The target was the HTH merR-type domain-containing protein from Phenylobacterium sp. SCN 70-31.

Target sequence: MRLFGVTARALRQYEAEGLIVACRDRFNVRYYDAATRRRIFWIVRLRGAGLPLCAIREALAVEGDNQLAAHAVDKLIPRRAELAEQLAHLDRLLADLSGTAGEIATEQWTSQARSPGALF

Starting minibinder sequence: SLIDEFVAIAREAGASNSEIEDIVFNMYFKLLEAEDDGDAEGFAKEFAKYLYSSDVGFSDETIDELVSIFLQVAEQGIDPEKFAEAIEELNQ

This is the structural model for those sequences.
């Protein structure tokens, strides 16, 4: 069950955004019914994948788990591509900084004149 | 674990697995509110009212036991894994 681990702050945000609505029992105590718990489950999973709430709202706009899953896939495919690009960029930056650090050590045997911040 | 004790008490009182699942999830959510607001006693009272509204028909004694566990979890700290383990056991 991935629902456990959500925070009170996250739940308040989801309510404020209209993504979930709490029920009231006969004593006016707030609770979440099974349908709302399933919505929270989807929100938590999609947030964990890094989707913004606006994308999650669009995915949750449909009824039924099959249609919801199809809409979530439509949002997750471009998200996966975005992450792959970010990883490739990070790898290139690491290679560049490691190569530059090696070149500095090789060419700067007297260890002077090199600004440590030049490669931000 | 305290959540396992909670489940055992609710089951002995006649709650179905579906009813226990609903109650355990809503105990978790009420504990989150208690932690966020810093008001374990206020939210324990709300949880007691929630239990009174249940179709299970819990006795006053059972509700006191379940609320005592709520307060013990609030004092020890919420462990999501213990909740997940208890729910998983219900669904086997």
């Amino acid at each position: 069950m991935r629902l456990f681990g959500v925070t009170a702050r996250a739940l308040r945000q989801y309510e404020a955004e209209g993504l979930i609505v709490a029920c009231r029992d006969r004593f006016n105590v707030r609770y979440y019914d099974a349908a709302t718990r399933r919505r929270i489950f989807w929100i938590v999973r999609l947030r964990g994948a890094g989707l913004p709430l606006c994308a999650i709202r669009e995915a949750l706009a449909v009824e039924g788990d099959n249609q919801l899953a199809a809409h979530a896939v439509d949002k997750l495919i471009p998200r996966r591509a975005e992450l792959a690009e970010q990883l490739a960029h990070l790898d290139r930056l690491l290679a560049d900084l490691s190569g530059t650090a090696g070149e500095i050590a090789t060419e700067q045997w007297t260890s002077q004149a090199r600004s440590p911040g030049a490669l931000f | 674990s305290l959540i396992d004790e909670f489940v055992a008490i609710a089951r002995e009182a006649g709650a179905s697995n579906s009813e226990i699942e609903d109650i355990v999830f809503n105990m978790y959510f009420k504990l989150l509110e208690a932690e966020d607001d810093g008001d374990a006693e206020g939210f324990a009272k709300e949880f007691a009212k929630y239990l009174y509204s249940s179709d299970v028909g819990f006795s006053d004694e059972t509700i006191d036991e379940l609320v005592s566990i709520f307060l013990q979890v609030a004092e020890q700290g919420i462990d999501p894994e213990k909740f997940a383990e208890a729910i998983e056991e219900l669904n086997q």

All structures and effects on binding described here were computed, and however plausible, none was measured.

The first round introduced F29Q/K49S/S53N into the binder. Phe29 had rested against the target's Leu3, Leu11, Tyr32 and Arg37, Lys49 against its Phe27 and Val29, and Ser53 against Asp25 (with a hydrogen bond), Arg26 and Phe27. The variant scored far below the starting design and could not be placed reliably. A polar amide probably suited the largely hydrophobic surroundings of position 29 poorly.

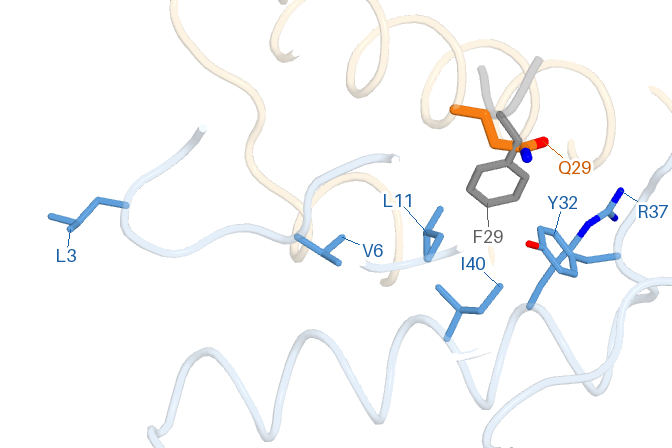
F29Q near the target's Leu3, Leu11, Tyr32 and Arg37, with the old side chain gray, the new one orange and target residues blue. Each close-up shows one of several predicted models, with close polar atoms joined by dashes; the description keeps to bonds found in a majority of the models.

D36E/S53A changed Ser53 again, along with Asp36, which lay against target Ala8 and formed a salt bridge with Arg12. The pair was superior by the score and became the template. The longer Glu36 paired with target Arg9, binder Glu33 took up Arg12, and Ala53 sat against target Asp25 and Phe27. Engaging both arginines may have helped, while the serine's hydrogen bond appeared dispensable.

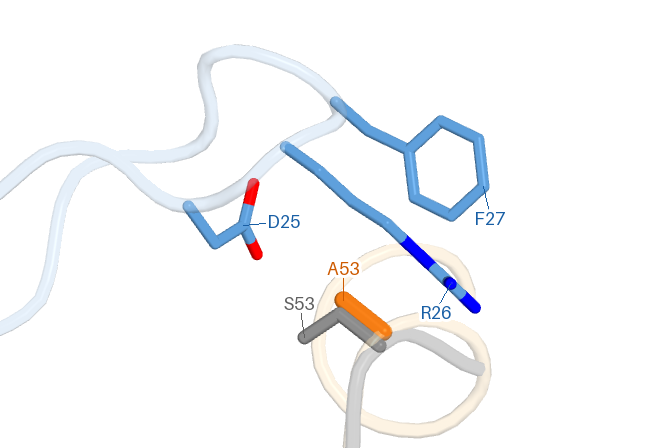
S53A beside target Asp25, Arg26 and Phe27.

In N26L/E33D, the outgoing Asn26 had touched target Tyr31 and hydrogen-bonded to the Tyr32 backbone, while Glu33 had bridged to target Arg12 and Arg30. The combination was predicted to be severely damaging, and no dependable binding mode emerged. Leucine has no side-chain hydrogen bonds to offer, and aspartate may have been too short to reach the arginines.

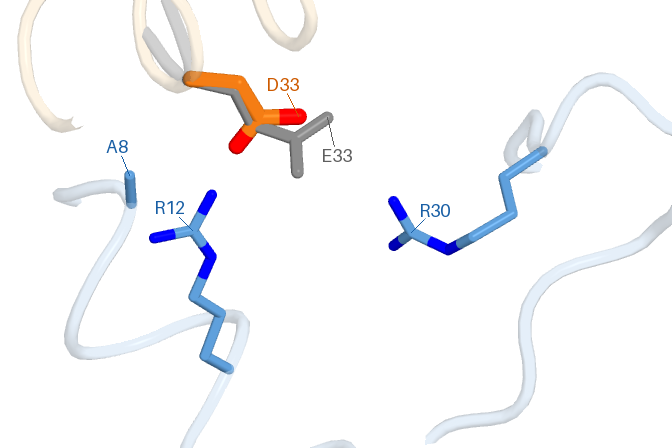
E33D, overlaid on the template's pose, with target Ala8, Arg12 and Arg30.

The next round, D22Y/Y52Q/A53K, altered Asp22, a salt-bridge partner of target Arg37; Tyr52, whose backbone bonded to target Arg26; and Ala53. It was far inferior by the score, with an uncertain placement. Possible causes included the loss of the acid and the arrival of a long cation near target Arg26.

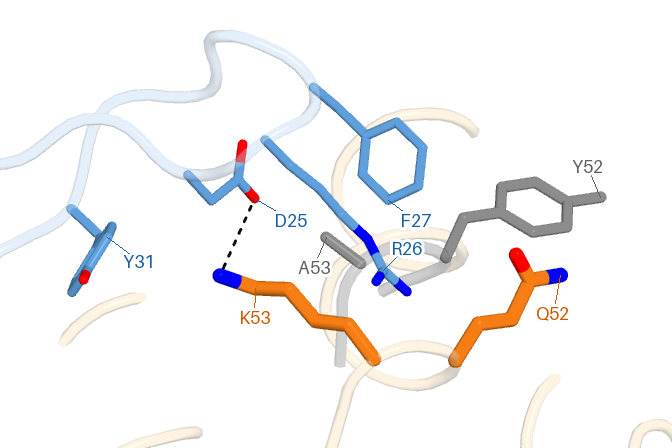
A53K and Y52Q with target Asp25, Arg26, Phe27 and Tyr31.

K30A/F83N removed Lys30, which bonded to the backbone of target Arg30 despite their like charges, and Phe83, which leaned on target Phe4. The design fell far below the template in score. Ala30 made no lasting contact, Asn83 only grazed target Leu3, and binder Pro80 left Phe4, suggesting that the hydrophobic cluster around that ring had loosened.

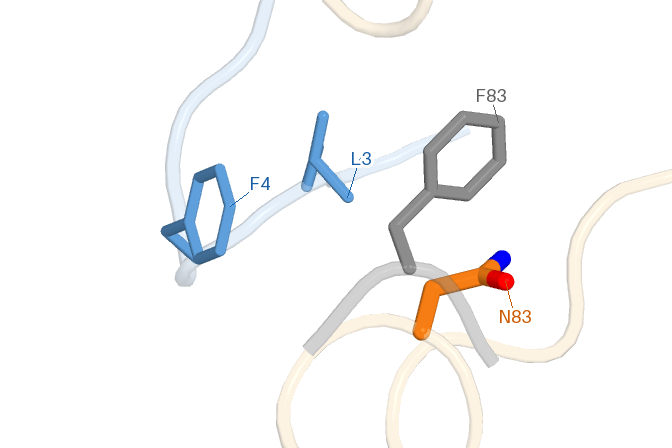
F83N next to target Leu3 and Phe4.

F25E/Y28F/A84V involved three binder residues surrounding target Phe4. Phe25 also contacted target Leu3 and Arg37, and Tyr28 hydrogen-bonded to the Phe4 backbone. The prediction was of heavy damage, and the complex was poorly defined. Burying a carboxylate at position 25 was the most obvious chemical liability, although it was not tested alone.

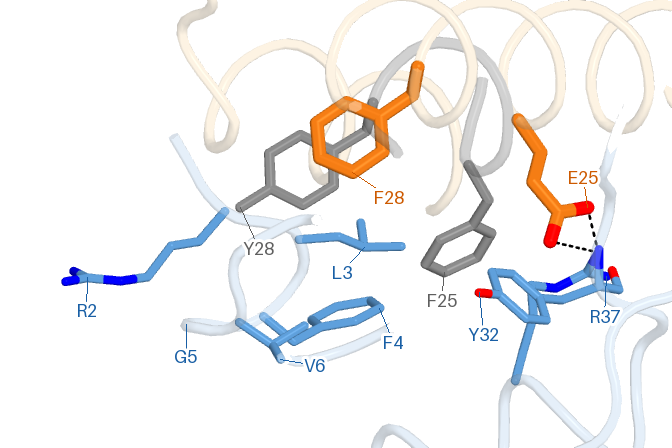
F25E and Y28F among target Leu3, Phe4, Val6 and Arg37.

With N26H/K49R/F83M, the residues replaced were Asn26 at target Tyr31 and Tyr32, Lys49 at Val29, and Phe83 at Phe4. This variant also scored far below the template and lacked a credible pose. The mutations were fairly conservative, so the close fit of the amide or the phenyl ring may have mattered.

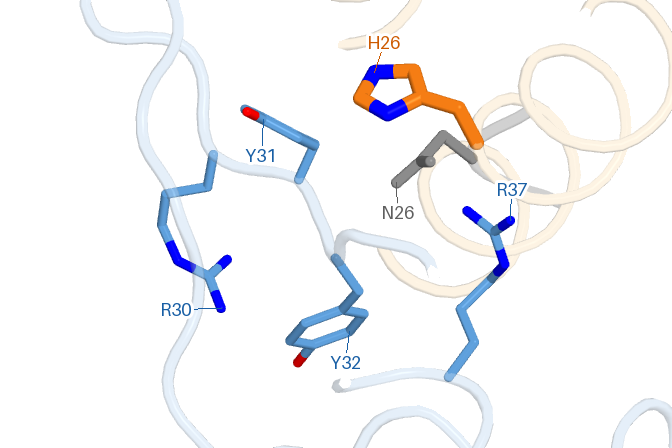
N26H with target Arg30, Tyr31, Tyr32 and Arg37.

Y28L/D37L/K49E exchanged Tyr28 at target Phe4, Lys49 at Val29, and Asp37, which formed a salt bridge with target Arg12. By the score, the result was greatly inferior. Glu49 lay against target Phe27 and Val29, but Leu37 had no steady partner and Leu28 merely brushed Leu3. Binder Phe25 and Ile87 also lost Phe4, so weaker aromatic packing and the missing salt bridge were both plausible causes.

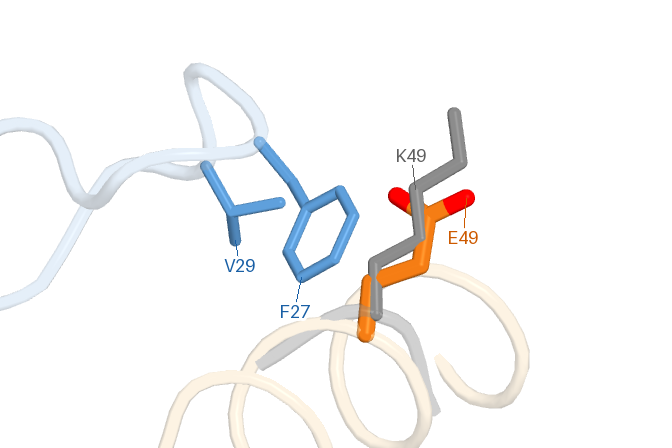
K49E beside target Phe27 and Val29.

K30D/P80Q replaced the lysine near target Arg30 and the proline resting on target Phe4. The pair was predicted to be very damaging. Asp30 found no stable partner despite its complementary charge. Gln80 bonded to the Phe4 backbone, but binder Tyr28 and Phe83 lost their hold on that residue, and the new bond apparently did not compensate.

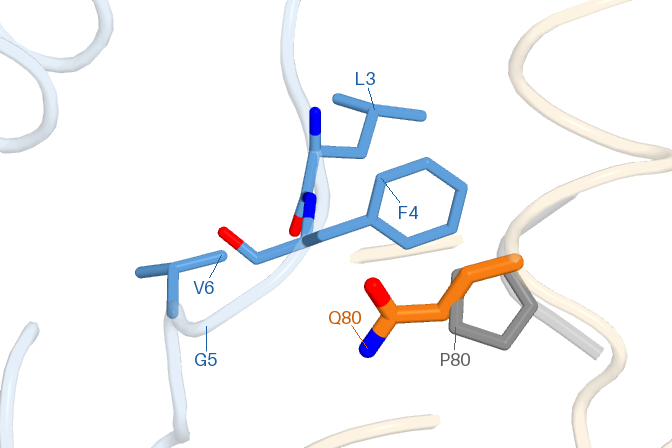
P80Q with target Leu3, Phe4, Gly5 and Val6.

Tyrosines then took the places of Lys49, at target Val29, and Pro80, at target Phe4. K49Y/P80Y was predicted to be tolerated, with essentially no change, and the template was kept. Tyr49 settled against target Phe27, while Tyr80 only skimmed Phe4. Neither original side chain seemed essential.

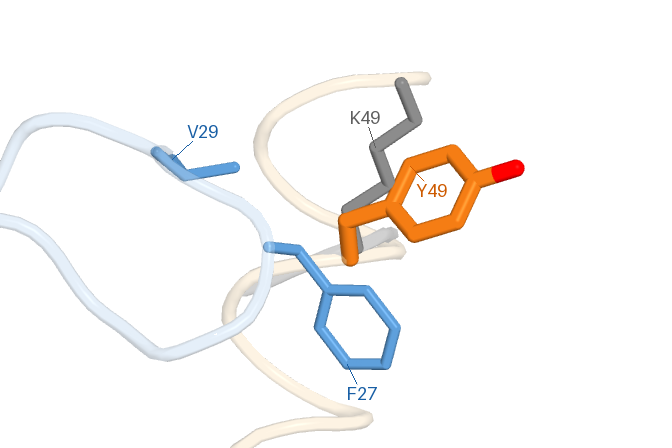
K49Y near target Phe27 and Val29.

F25M/E33D/F43E combined mutations of Phe25, which covered target Leu3, Phe4 and Arg37, and Glu33, which paired with Arg12 and Arg30, with one at Phe43, which scarcely reached Arg12. The variant scored far below the template and had no trustworthy placement. Besides shortening the acid and removing a ring, it put a charge at position 43, which might have disturbed the binder's own packing.

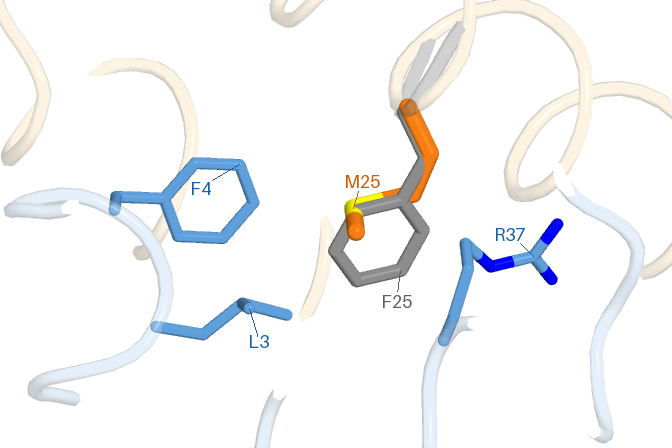
F25M, overlaid on the template's pose, with target Leu3, Phe4 and Arg37.

K49L/F83Q returned to the binder's contacts with target Val29 and Phe4, respectively. It proved markedly inferior by the score. Leu49 covered target Phe27 and Val29, but Gln83 moved to Leu3 and binder Tyr28 disengaged from Phe4. As in the round with Asn83, a polar residue here seemed to unsettle its neighbours.

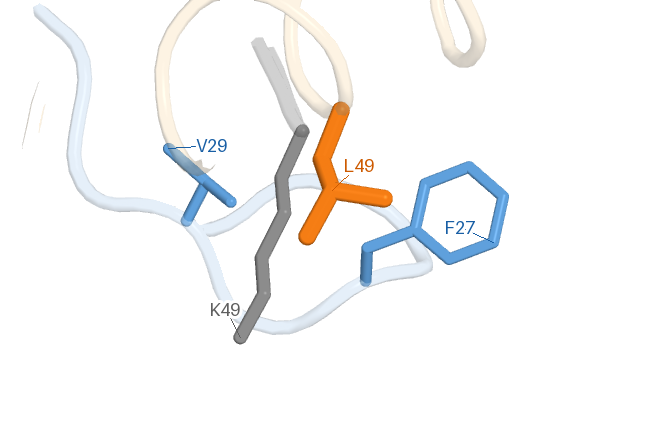
K49L against target Phe27 and Val29.

F25Y/E33Y/E36Q added a hydroxyl to the ring lying on target Leu3, Phe4 and Arg37, and removed the acids paired with target Arg12 and Arg30 (Glu33) and Arg9 (Glu36). The design scored about level with the template and was not adopted. Tyr25 kept Leu3 and Arg37 but lost Phe4. Tyr33 lay along target Ala8, Leu11 and Arg12 and bonded to Tyr32, while Gln36 bonded to Arg12. Packing and neutral hydrogen bonds could apparently stand in for these salt bridges.

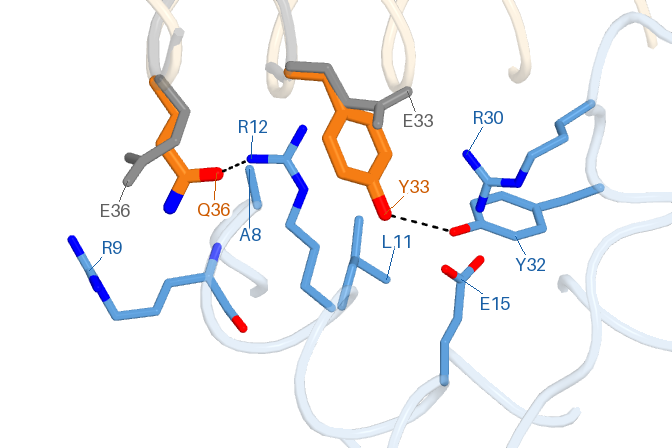
E33Y and E36Q with target Ala8, Arg9, Leu11, Arg12 and Tyr32.

In E46Y/A84S/E88P, Ala84 had contacted target Phe4, whereas Glu46 and Glu88 had only marginal contact with target Val29 and Met1. Severe damage was predicted, and the binder's position was left uncertain. The old contacts explained little, but a proline may have distorted the helix that presented binder Phe83 and Ile87.

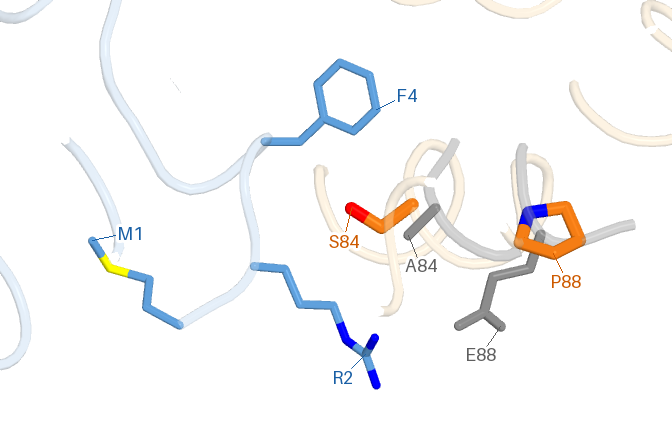
A84S and E88P near target Met1, Arg2 and Phe4.

E33Y/A84M again removed the glutamate between target Arg12 and Arg30, and enlarged the alanine at target Phe4. The mutations were predicted to be tolerated without real gain, so the template stood. Tyr33 repeated its earlier contacts and Met84 stayed on Phe4, indicating room for a longer, flexible side chain.

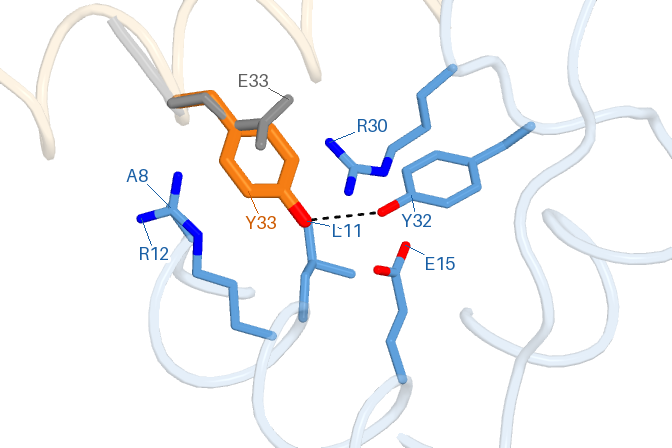
E33Y with target Ala8, Leu11, Arg12, Arg30 and Tyr32.

E21D/Y28M shortened Glu21, at the fringe of target Arg37, and replaced Tyr28, which both touched and bonded to target Phe4. The score dropped far below the template's. The binder shifted: the Asp21 backbone bonded to Arg37, Met28 had no persistent contact, and binder Phe25 lost target Leu3 and Phe4. Like leucine, methionine seemed a poor substitute for a ring at position 28.

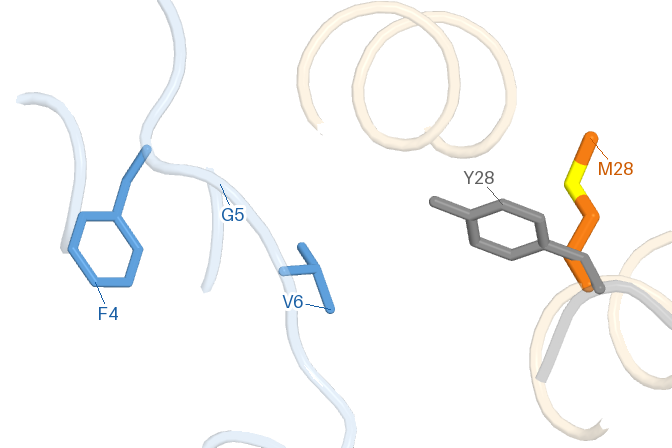
Y28M beside target Phe4, Gly5 and Val6.

K30E/D37Q reversed the charge facing target Arg30 and neutralized the acid paired with target Arg12. This round was far inferior by the score. Glu30 hardly reached target Val29 and Arg30, Gln37 made no steady contact, and binder Glu33 lost Arg30, although Glu36 gained Arg12. An extra acid may have repelled nearby binder carboxylates, or Asp37 may have been hard to replace.

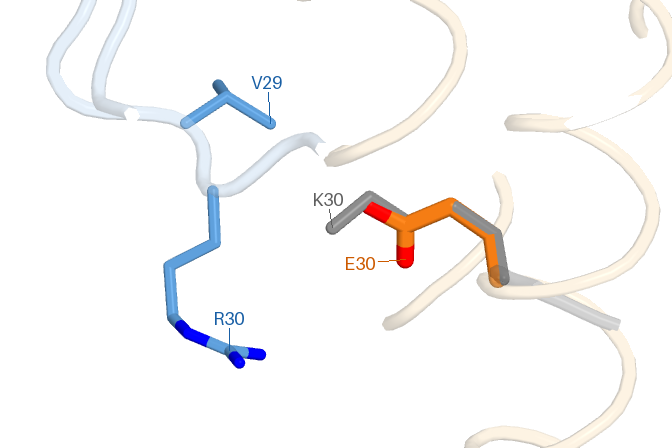
K30E near target Val29 and Arg30.

Y28F/K30M/P80R removed the tyrosine hydroxyl near the backbone of target Phe4, the lysine close to target Arg30, and the proline on Phe4. The set was predicted to be advantageous and became the new template. Phe28 stayed on Phe4, while Arg80 lay against it and bonded to the backbones of target Phe4 and Val6. Met30 made only light contact with target Val29 and Arg30. The new backbone bonds and relief of charge repulsion could both have contributed. The result also suggested that Y28F had not been the main fault in F25E/Y28F/A84V.

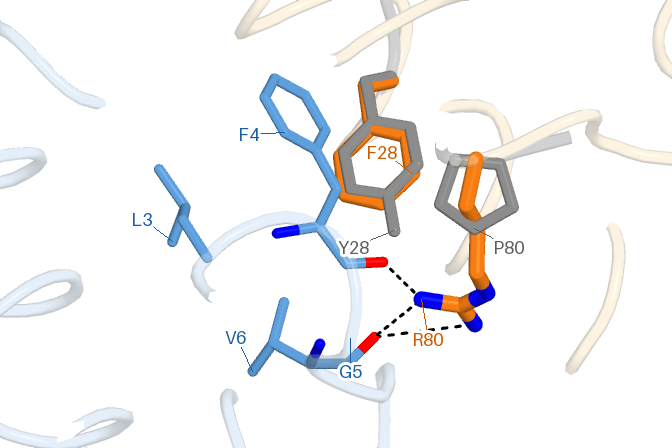
Y28F and P80R with target Leu3, Phe4, Gly5 and Val6.

F25V/A53E changed Phe25, still on target Leu3, Phe4 and Arg37, and Ala53, on target Asp25 and Phe27. The variant scored far below the new template. Of the ring's partners, Val25 retained only Arg37. Glu53 formed a salt bridge with target Arg26, but binder Tyr52 lost its backbone bond to that residue. The new ion pair probably could not offset the lost packing.

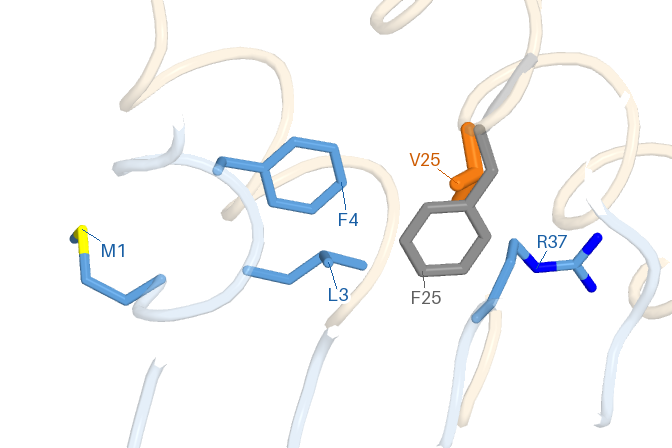
F25V with target Met1, Leu3, Phe4 and Arg37.

The best design overall carried Y28F/K30M/D36E/S53A/P80R. It scored far above the starting binder, and its interface was predicted with confidence.

Its sequence was: SLIDEFVAIAREAGASNSEIEDIVFNMFFMLLEAEEDGDAEGFAKEFAKYLYASDVGFSDETIDELVSIFLQVAEQGIDREKFAEAIEELNQ

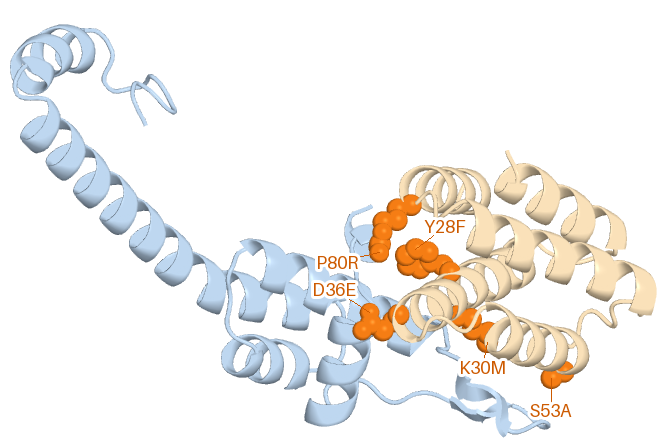
The whole final complex, with the target pale blue, the binder pale orange and side chains that differ from the start as orange spheres.

Because mutations were always made in groups, preferences at single positions remained inferences. The predictions favored enclosing target Phe4 with aromatic rings at binder positions 25, 28 and 83, supported by Ala84 and Ile87, with Arg80 bonding to the target backbone. Binder Phe29 covered target Leu11 and Tyr32, and Asn26 bonded to the Tyr32 backbone. Acids at binder positions 22, 36 and 37 met target Arg37, Arg9 and Arg12, respectively, although glutamine was tolerated at 36. Position 33 accepted glutamate or tyrosine, position 30 did best with neutral methionine, and a small alanine at 53 suited target Asp25 and Phe27. The predictions argued against non-aromatic residues at 25, 28, 29 or 83, replacement of Asn26 or Asp37, aspartate at 33, acids at 30, long charged side chains at 53, and proline within the helix facing target Phe4.